The target is a fasciclin domain-containing protein from Kushneria.

Target sequence: MIKRSITLTSLVLALSATSLSAQAASAGDASSPSLGQQQARHQQRHQSVRDQAQYDSLLQALKAKGDFSRLLDAFDRAGLTDLLSGDGPHTLFAPTDEAFAQMPEAQRQILNSDDTERLRKLLRYHLMPGLMPQEALGVVEHPQALTGQLKIQQQQGRATVNGADIAPSQIVTRNGIIHPINQVLMPYYEN

Starting minibinder: MDEESGERILKYFERLAKKIKNPEGKYVAEENIEWAKRIGVDKIPRETIINIKNAIAYLVLRR

The predicted pose of the binder on its target:
């Protein structure tokens, strides 16, 4: 049997839109009639995505997870850690350490060179102003990151950003949302 | 910006969000509005306020 992690922490596709009413009751007293209904119950108990925050900031979450050491080092070296701890809100498409290990060697030079301007541009490309929760991936197909347009697609239960796979579990923080991805994002036309 | 101006901006966003037809789009808009409310619109960078407005407007026009 699938463990409790499926039922407790996942935001589901249940239409649990958080309203701005004082009770934060979802617009969806309309429960979905199946498994989605059970998982939506947590969200429908007057909780928004923000109320599910496990961490105070994107920075704190990345440090706590342990899979993002290369990303954190890159942000620190670029002098951009304030974007991860500021007020936001931001959505971060966060390459894992494995994603960095899979970078082609030529692209990896950005990480190791003294060219901090190119590194800053690359890192900002992973940040989108505003929130894009997992349930809404692909509703805005071409969201604007800080330094360029992204392309988000969802097909057959698989979500991608510029072709990189987006992990099925998001990380919610008080200043934003992290979507782990399996590739470092490059502008689509850059070689 | 003062708190009264921030409240007027939030009410405007709420009115726009009610017009969104796509349920996931409406959820995205409402989450962004709630987050802006928690921070205080007067503390959010103007670029971010504009981005939220443009996203909501886009979502109003989509199915």
């Amino acid at each position: 049997m699938i463990k409790r992690s499926i039922t407790l922490t996942s935001l589901v596709l249940a239409l649990s839109a958080t309203s701005l009413s004082a009770q934060a009751a979802s617009a969806g007293d309309a429960s979905s009639p199946s498994l989605g209904q059970q998982q939506a119950r947590h969200q429908q108990r007057h909780q928004s995505v923000r109320d599910q925050a496990q961490y105070d900031s994107l920075l704190q979450a990345l440090k706590a997870k342990g899979d993002f050491s290369r990303l954190l080092d890159a942000f620190d070296r670029a002098g951009l850690t304030d974007l991860l701890s500021g007020d936001g809100p931001h959505t971060l498409f966060a390459p894992t350490d494995e994603a960095f290990a899979q970078m082609p060697e030529a692209q990896r030079q950005i990480l190791n060179s003294d060219d901090t301007e190119r590194l800053r541009k690359l890192l900002r490309y992973h940040l989108m102003p505003g929130l894009m929760p997992q349930e809404a991936l692909g509703v805005v197909e071409h969201p604007q990151a800080l330094t360029g347009q992204l392309k988000i697609q969802q097909q057959q239960g698989r979500a991608t950003v510029n072709g990189a796979d987006i992990a099925p579990s998001q990380i919610v923080t008080r200043n934003g949302i992290i979507h782990p991805i399996n590739q470092v994002l490059m502008p689509y036309y850059e070689n | 910006m003062d708190e009264e101006s921030g409240e007027r901006i939030l009410k405007y966003f709420e009115r726009l969000a009610k017009k969104i037809k796509n349920p996931e789009g409406k959820y995205v808009a409402e989450e962004n509005i709630e987050w802006a409310k928690r921070i205080g619109v007067d503390k959010i960078p103007r670029e971010t306020i504009i981005n939220i407005k443009n996203a909501i407007a886009y979502l109003v026009l989509r199915r």

Every structure and binding outcome here is computed, not measured.

Step 1 is Y27N+N32S, and predicted binding goes down. Both substitutions shorten side chains on the binder's second helix. Neither the start nor this variant can be placed reliably on the target, so there are no contacts to explain the drop.

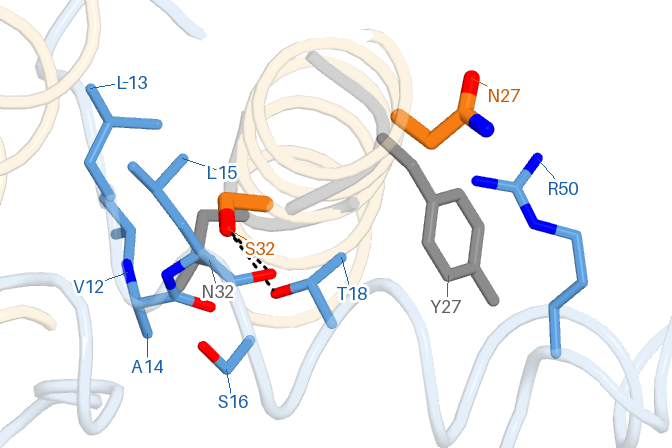
Y27N+N32S, with old side chains in gray, new ones in orange, and target residues including Leu13, Leu15 and Arg50 in blue. Only one of the repeated predictions is pictured each time, with dashes for its possible hydrogen bonds; the description keeps to bonds found in a majority of the models.

Step 2 is N22V+N32V, and my guess from the prediction is that it weakens binding. Valines replace polar asparagines in a binder loop and in helix 2. The pose is still uncertain, which leaves the cause open, and the start remains the best design so far.

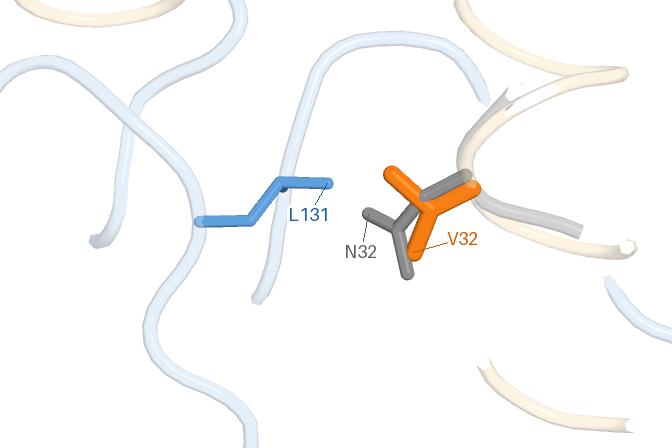
N32V beside target Leu131.

Step 3 is W35Y+R62H. The modelled outcome is a more stable complex, now with a credible pose. Binder Tyr35, on helix 2, hydrogen bonds to the backbone of target Asp87 and lies against that residue, Gly88, Pro89, Leu131 and Asn175. Binder His62, in the terminal loop, only grazes target Val139.

Tyrosine plausibly suits its site because it combines a ring smaller than tryptophan's with a hydroxyl that can reach exposed backbone. The contacts point to it, though the two substitutions are not separated. Both carry forward.

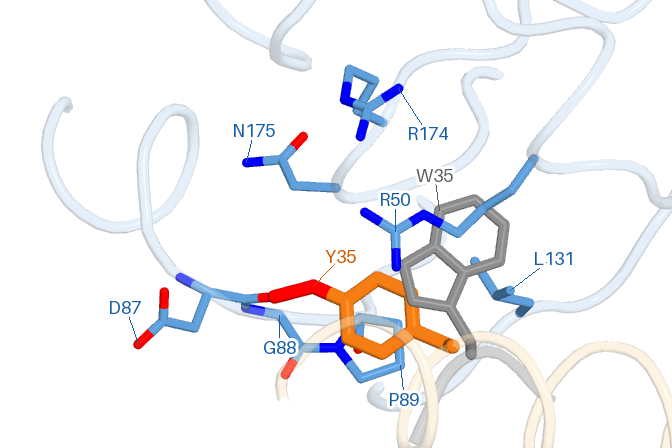
W35Y among target Asp87, Gly88, Pro89, Leu131 and Asn175.

In step 4, Y27R is expected to weaken binding greatly. Binder Tyr27, on helix 2, rests against target Pro133 and Glu135, and with arginine there the binder no longer settles into a dependable position. Aromatic rings often pack well against proline, and a flexible, charged chain is probably a poor substitute.

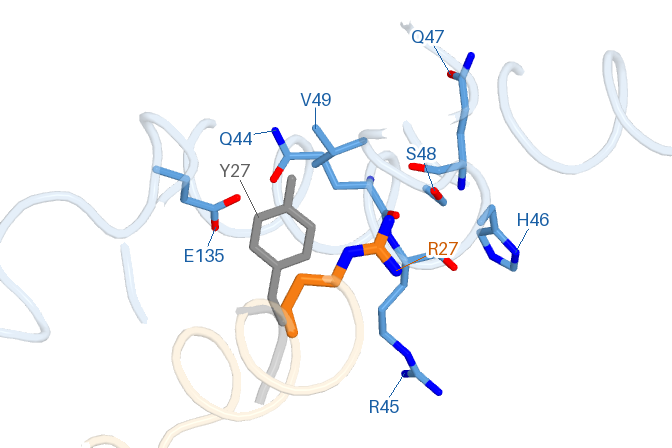
Y27R with target Glu135 and the stretch from Gln44 to Val49.

Step 5 is T48H, and computed binding goes down sharply. Binder Thr48, on helix 3, hydrogen bonds to the backbone of target Gly88 and touches Pro89. The histidine variant has no trustworthy pose. I infer that a small side chain fits against this loop, where an imidazole ring may be too bulky.

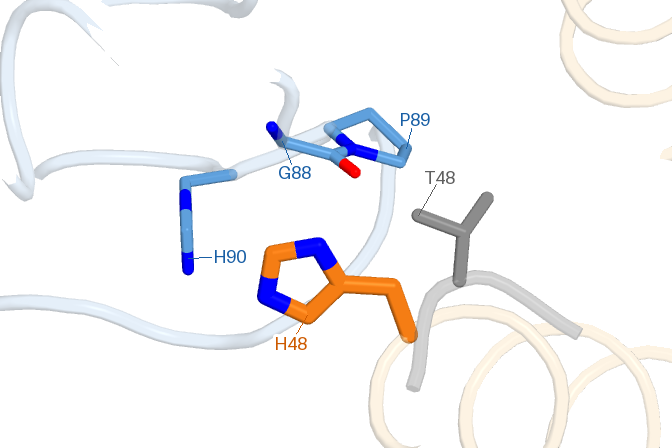
T48H beside target Gly88, Pro89 and His90.

Step 6 is E31D+N51T, and my reading of the model is that it weakens binding badly. Binder Glu31, on helix 2, hydrogen bonds to target Ser48 and the backbone of Val49, while binder Asn51, on helix 3, sits against target Pro129. With both changed, the placement becomes uncertain. Each substitution shortens the reach of a polar group, so either could be responsible.

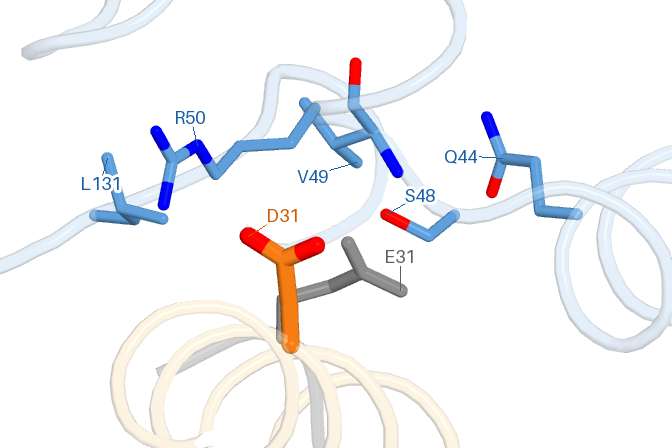
E31D near target Ser48, Val49 and Arg50.

Step 7 is A55M, and the predicted outcome is a much more stable complex. Binder Ala55, on helix 3, has no consistent target contact, whereas methionine reaches target Val140. The pose shifts and brings in other contacts: binder Val28 meets target Met132, binder Ile44 meets target Pro89, and binder Thr48 meets target Pro129.

A long, flexible, nonpolar side chain probably fills space that alanine leaves empty and helps both helices seat. A55M joins W35Y+R62H in the best design so far.

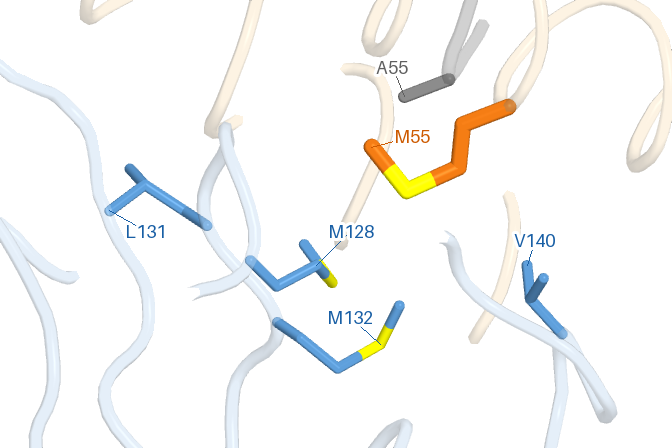
A55M with target Met128, Leu131, Met132 and Val140.

In step 8, E31R+R38F is expected to improve binding. Both positions are on helix 2. Binder Arg38 sits close to the like charge of target Arg50, and phenylalanine removes that pairing while packing against target Val49 and Arg174. Binder position 31 trades its hydrogen bonds with target Ser48 and Val49 for one with Gln52, plus contact with Pro133.

Nearby, binder Glu34 and Tyr35 pick up target Val49, although Tyr35 lets go of target Gly88 and the Asp87 backbone, and binder Val28 leaves target Met132. Swapping repulsion for nonpolar packing is a reasonable explanation, but this step cannot divide the credit. Both substitutions are kept.

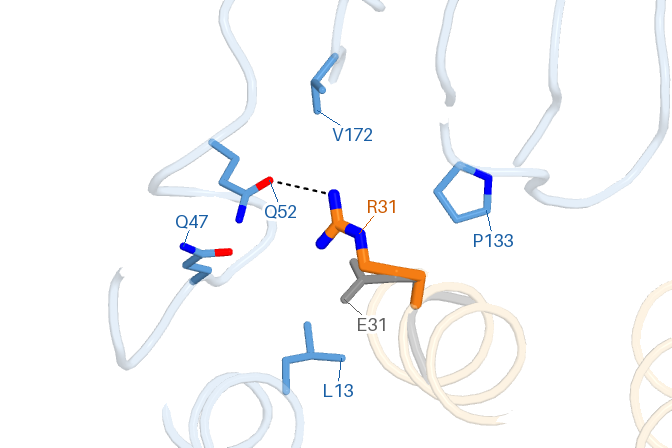
E31R with target Gln47, Gln52, Pro133 and Val172.

Step 9 tries T48H on the updated design, and predicted binding falls steeply. Binder Thr48 now touches both target Pro89 and Pro129, and histidine again leaves no reliable pose. That fits the idea of limited room beside these prolines.

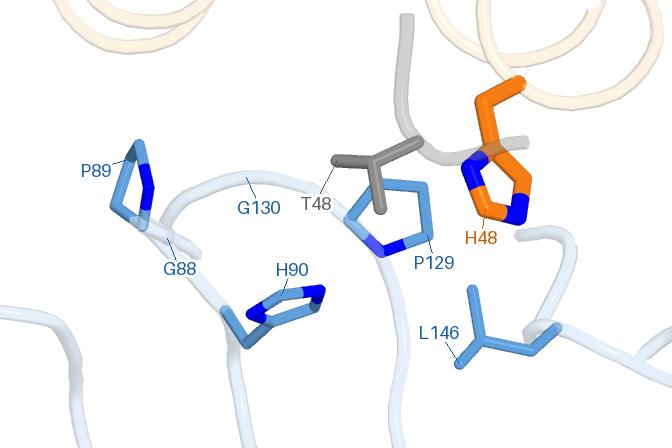
T48H with target Pro89, His90, Pro129 and Gly130.

Step 10 returns to Y27R, and going by the prediction, I expect much weaker binding. This time there is a pose to inspect. Binder Arg27 forms a salt bridge with target Glu135 but lacks the tyrosine's contact with Pro133. The binder shifts, its Arg31 loses the hydrogen bond to target Gln52, and its Tyr35 comes away from target Arg174. The new charge pair apparently does not repay the lost packing.

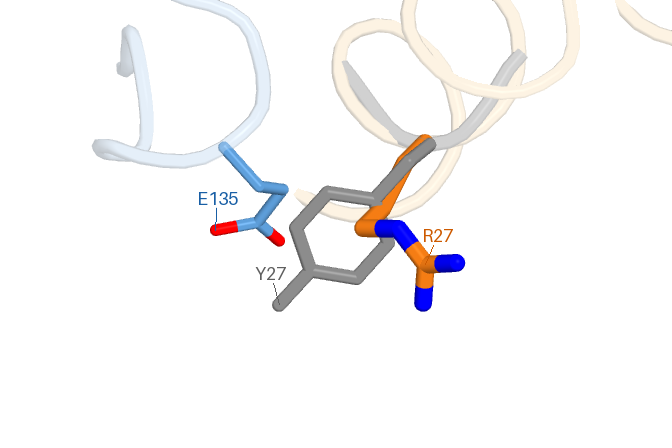
Y27R beside target Glu135.

Step 11 is Y27R+L59F, and the computed outcome is a far less stable complex. Besides removing the ring at binder position 27, it enlarges binder Leu59, which lies on helix 3 against target Val139 and Val140. No convincing pose remains. Since Y27R is damaging alone, this says little about phenylalanine at position 59.

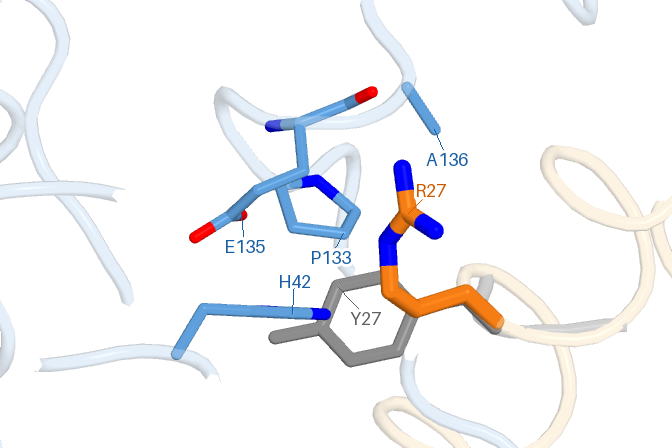
Y27R with target His42, Pro133, Glu135 and Ala136.

In step 12, Y35E+N51T is expected to weaken binding severely. In the best design so far, binder Tyr35 contacts target Val49, Pro89, Leu131, Arg174 and Asn175 and hydrogen bonds to the Thr173 backbone. Glutamate keeps Pro89 and Leu131 and gains a salt bridge with target Arg50, but gives up the rest.

Binder Thr51 still touches target Pro129, though without the backbone hydrogen bond that Asn51 makes in this design. The pose moves, separating binder Glu34 from target Val49 and breaking the bond from binder Arg31 to target Gln52. Either substitution could contribute.

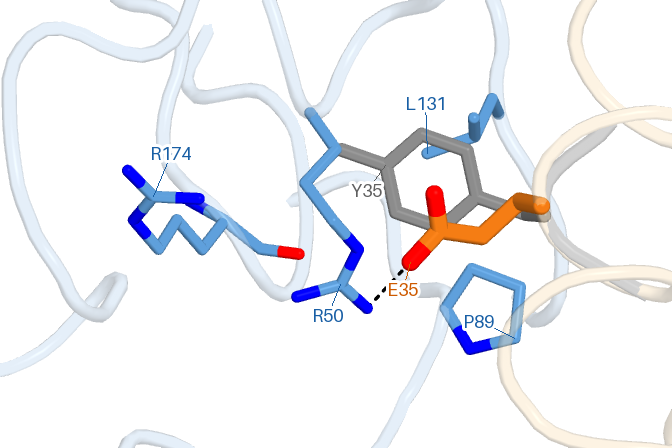
Y35E with target Arg50, Pro89, Leu131 and Arg174.

Step 13 is Y27R+N51T, and modelled binding goes down a long way. Binder Arg27 only brushes target Glu135 and misses Pro133, while binder Thr51 again lacks the bond to target Pro129. Binder Tyr35 switches its backbone partner from target Thr173 to Asp87 and loses Val49. Binder Met55 gains contact with target Val140, evidently too little to compensate.

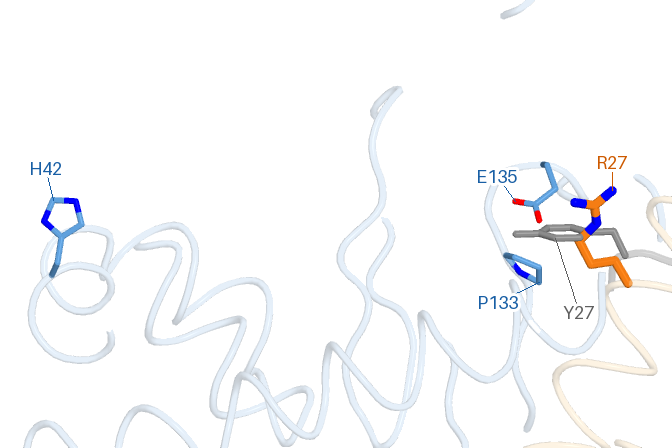
Y27R near target His42, Pro133 and Glu135.

Step 14 is Y12E+Y35E, and my guess from the model is that binding weakens greatly. Binder position 12, on helix 1, makes no lasting target contact with either side chain. Binder Glu35 again pairs with target Arg50 while losing much of the tyrosine's packing, and the binder's hydrogen bonds to target Gln52 and Val49 disappear. Y35E is the likelier cause, although Y12E could affect the binder's own fold.

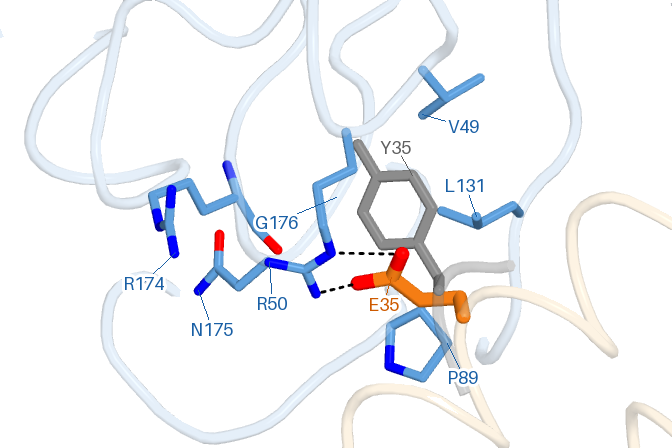
Y35E among target Val49, Arg50, Pro89, Leu131, Arg174 and Asn175.

Step 15 is R31D, and the predicted stability of the complex is about unchanged. Arginine's contacts with target Gln52 and Pro133 give way to a salt bridge with Arg45 and packing against Val49. Binder Glu34 gains a hydrogen bond to target Ser48, while binder Tyr27 loses target Pro133 and binder Phe38 loses target Arg174.

Gains and losses seem to cancel, with either charge finding a partner. The result also suggests that the Pro133 contact alone cannot explain the value of binder Tyr27. The best design so far keeps Arg31.

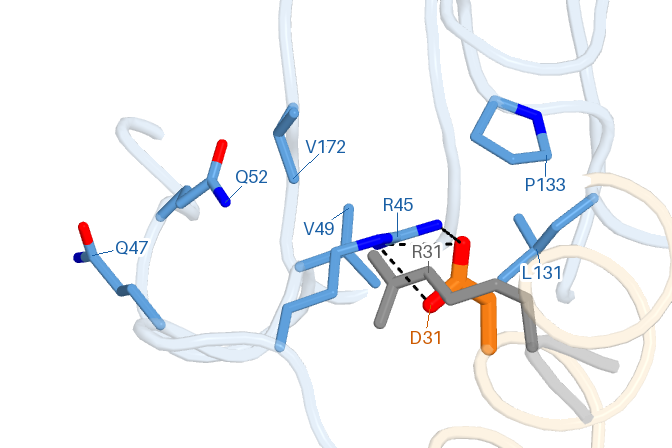
R31D with target Arg45, Val49, Gln52 and Pro133.

In step 16, R31D+T48H is expected to weaken binding drastically. The variant cannot be positioned with any certainty, so I cannot say what replaces the old contacts with target Gln52, Pro133, Pro89 and Pro129. With R31D roughly neutral alone and T48H harmful alone, the histidine is the probable cause.

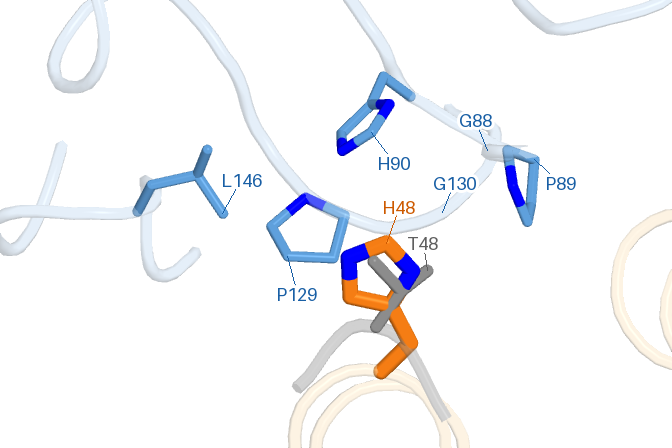
T48H near target Gly88, Pro89, Pro129 and Leu146.

Step 17 is N51T alone, and predicted binding drops heavily. Threonine stays against target Pro129 but loses the hydrogen bond to its backbone. The pose shifts, taking binder Thr48 off target Pro89 and binder Met55 off target Met128. Asparagine's amide probably holds helix 3 in register in a way the shorter, branched threonine cannot. N51T may therefore account for some of the losses in steps 6, 12 and 13.

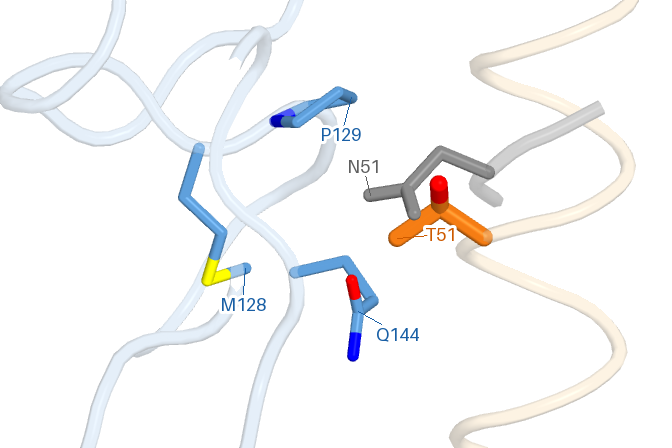
N51T beside target Met128, Pro129 and Gln144.

The best design overall comes from step 8. It carries E31R+W35Y+R38F+A55M+R62H, has a confidently modelled interface, and is predicted to bind far better than the start.

Final sequence: MDEESGERILKYFERLAKKIKNPEGKYVAERNIEYAKFIGVDKIPRETIINIKNMIAYLVLHR

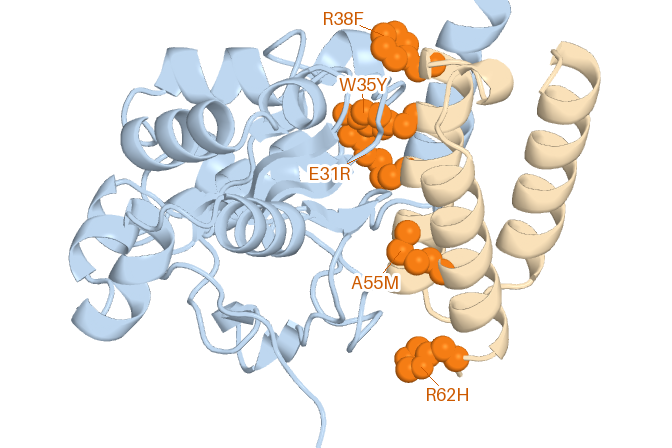
The final complex, with the target in pale blue, the binder in pale orange, and side chains that differ from the start as orange spheres.

Against this target, the predictions favor nonpolar packing from binder helices 2 and 3, anchored by hydrogen bonds to the target's backbone. On helix 2, that means Tyr35 among target Val49, Pro89 and Leu131 and bonded to Thr173, and Tyr27 against target Pro133 and Glu135. Binder Phe38 supplies an uncharged ring by target Val49 and Arg174, though its benefit is seen only together with E31R. Position 31 accepts arginine or aspartate.

On helix 3, they favor a small Thr48 beside target Pro89 and Pro129, the Asn51 amide for the Pro129 backbone, and a long, nonpolar Met55 near target Met128 and Val140. They disfavor histidine at binder position 48, threonine at 51, and probably a positive charge at 38. They also argue against trading the tyrosine at 27, and most likely the one at 35, for a charged side chain, even when the replacement forms a salt bridge.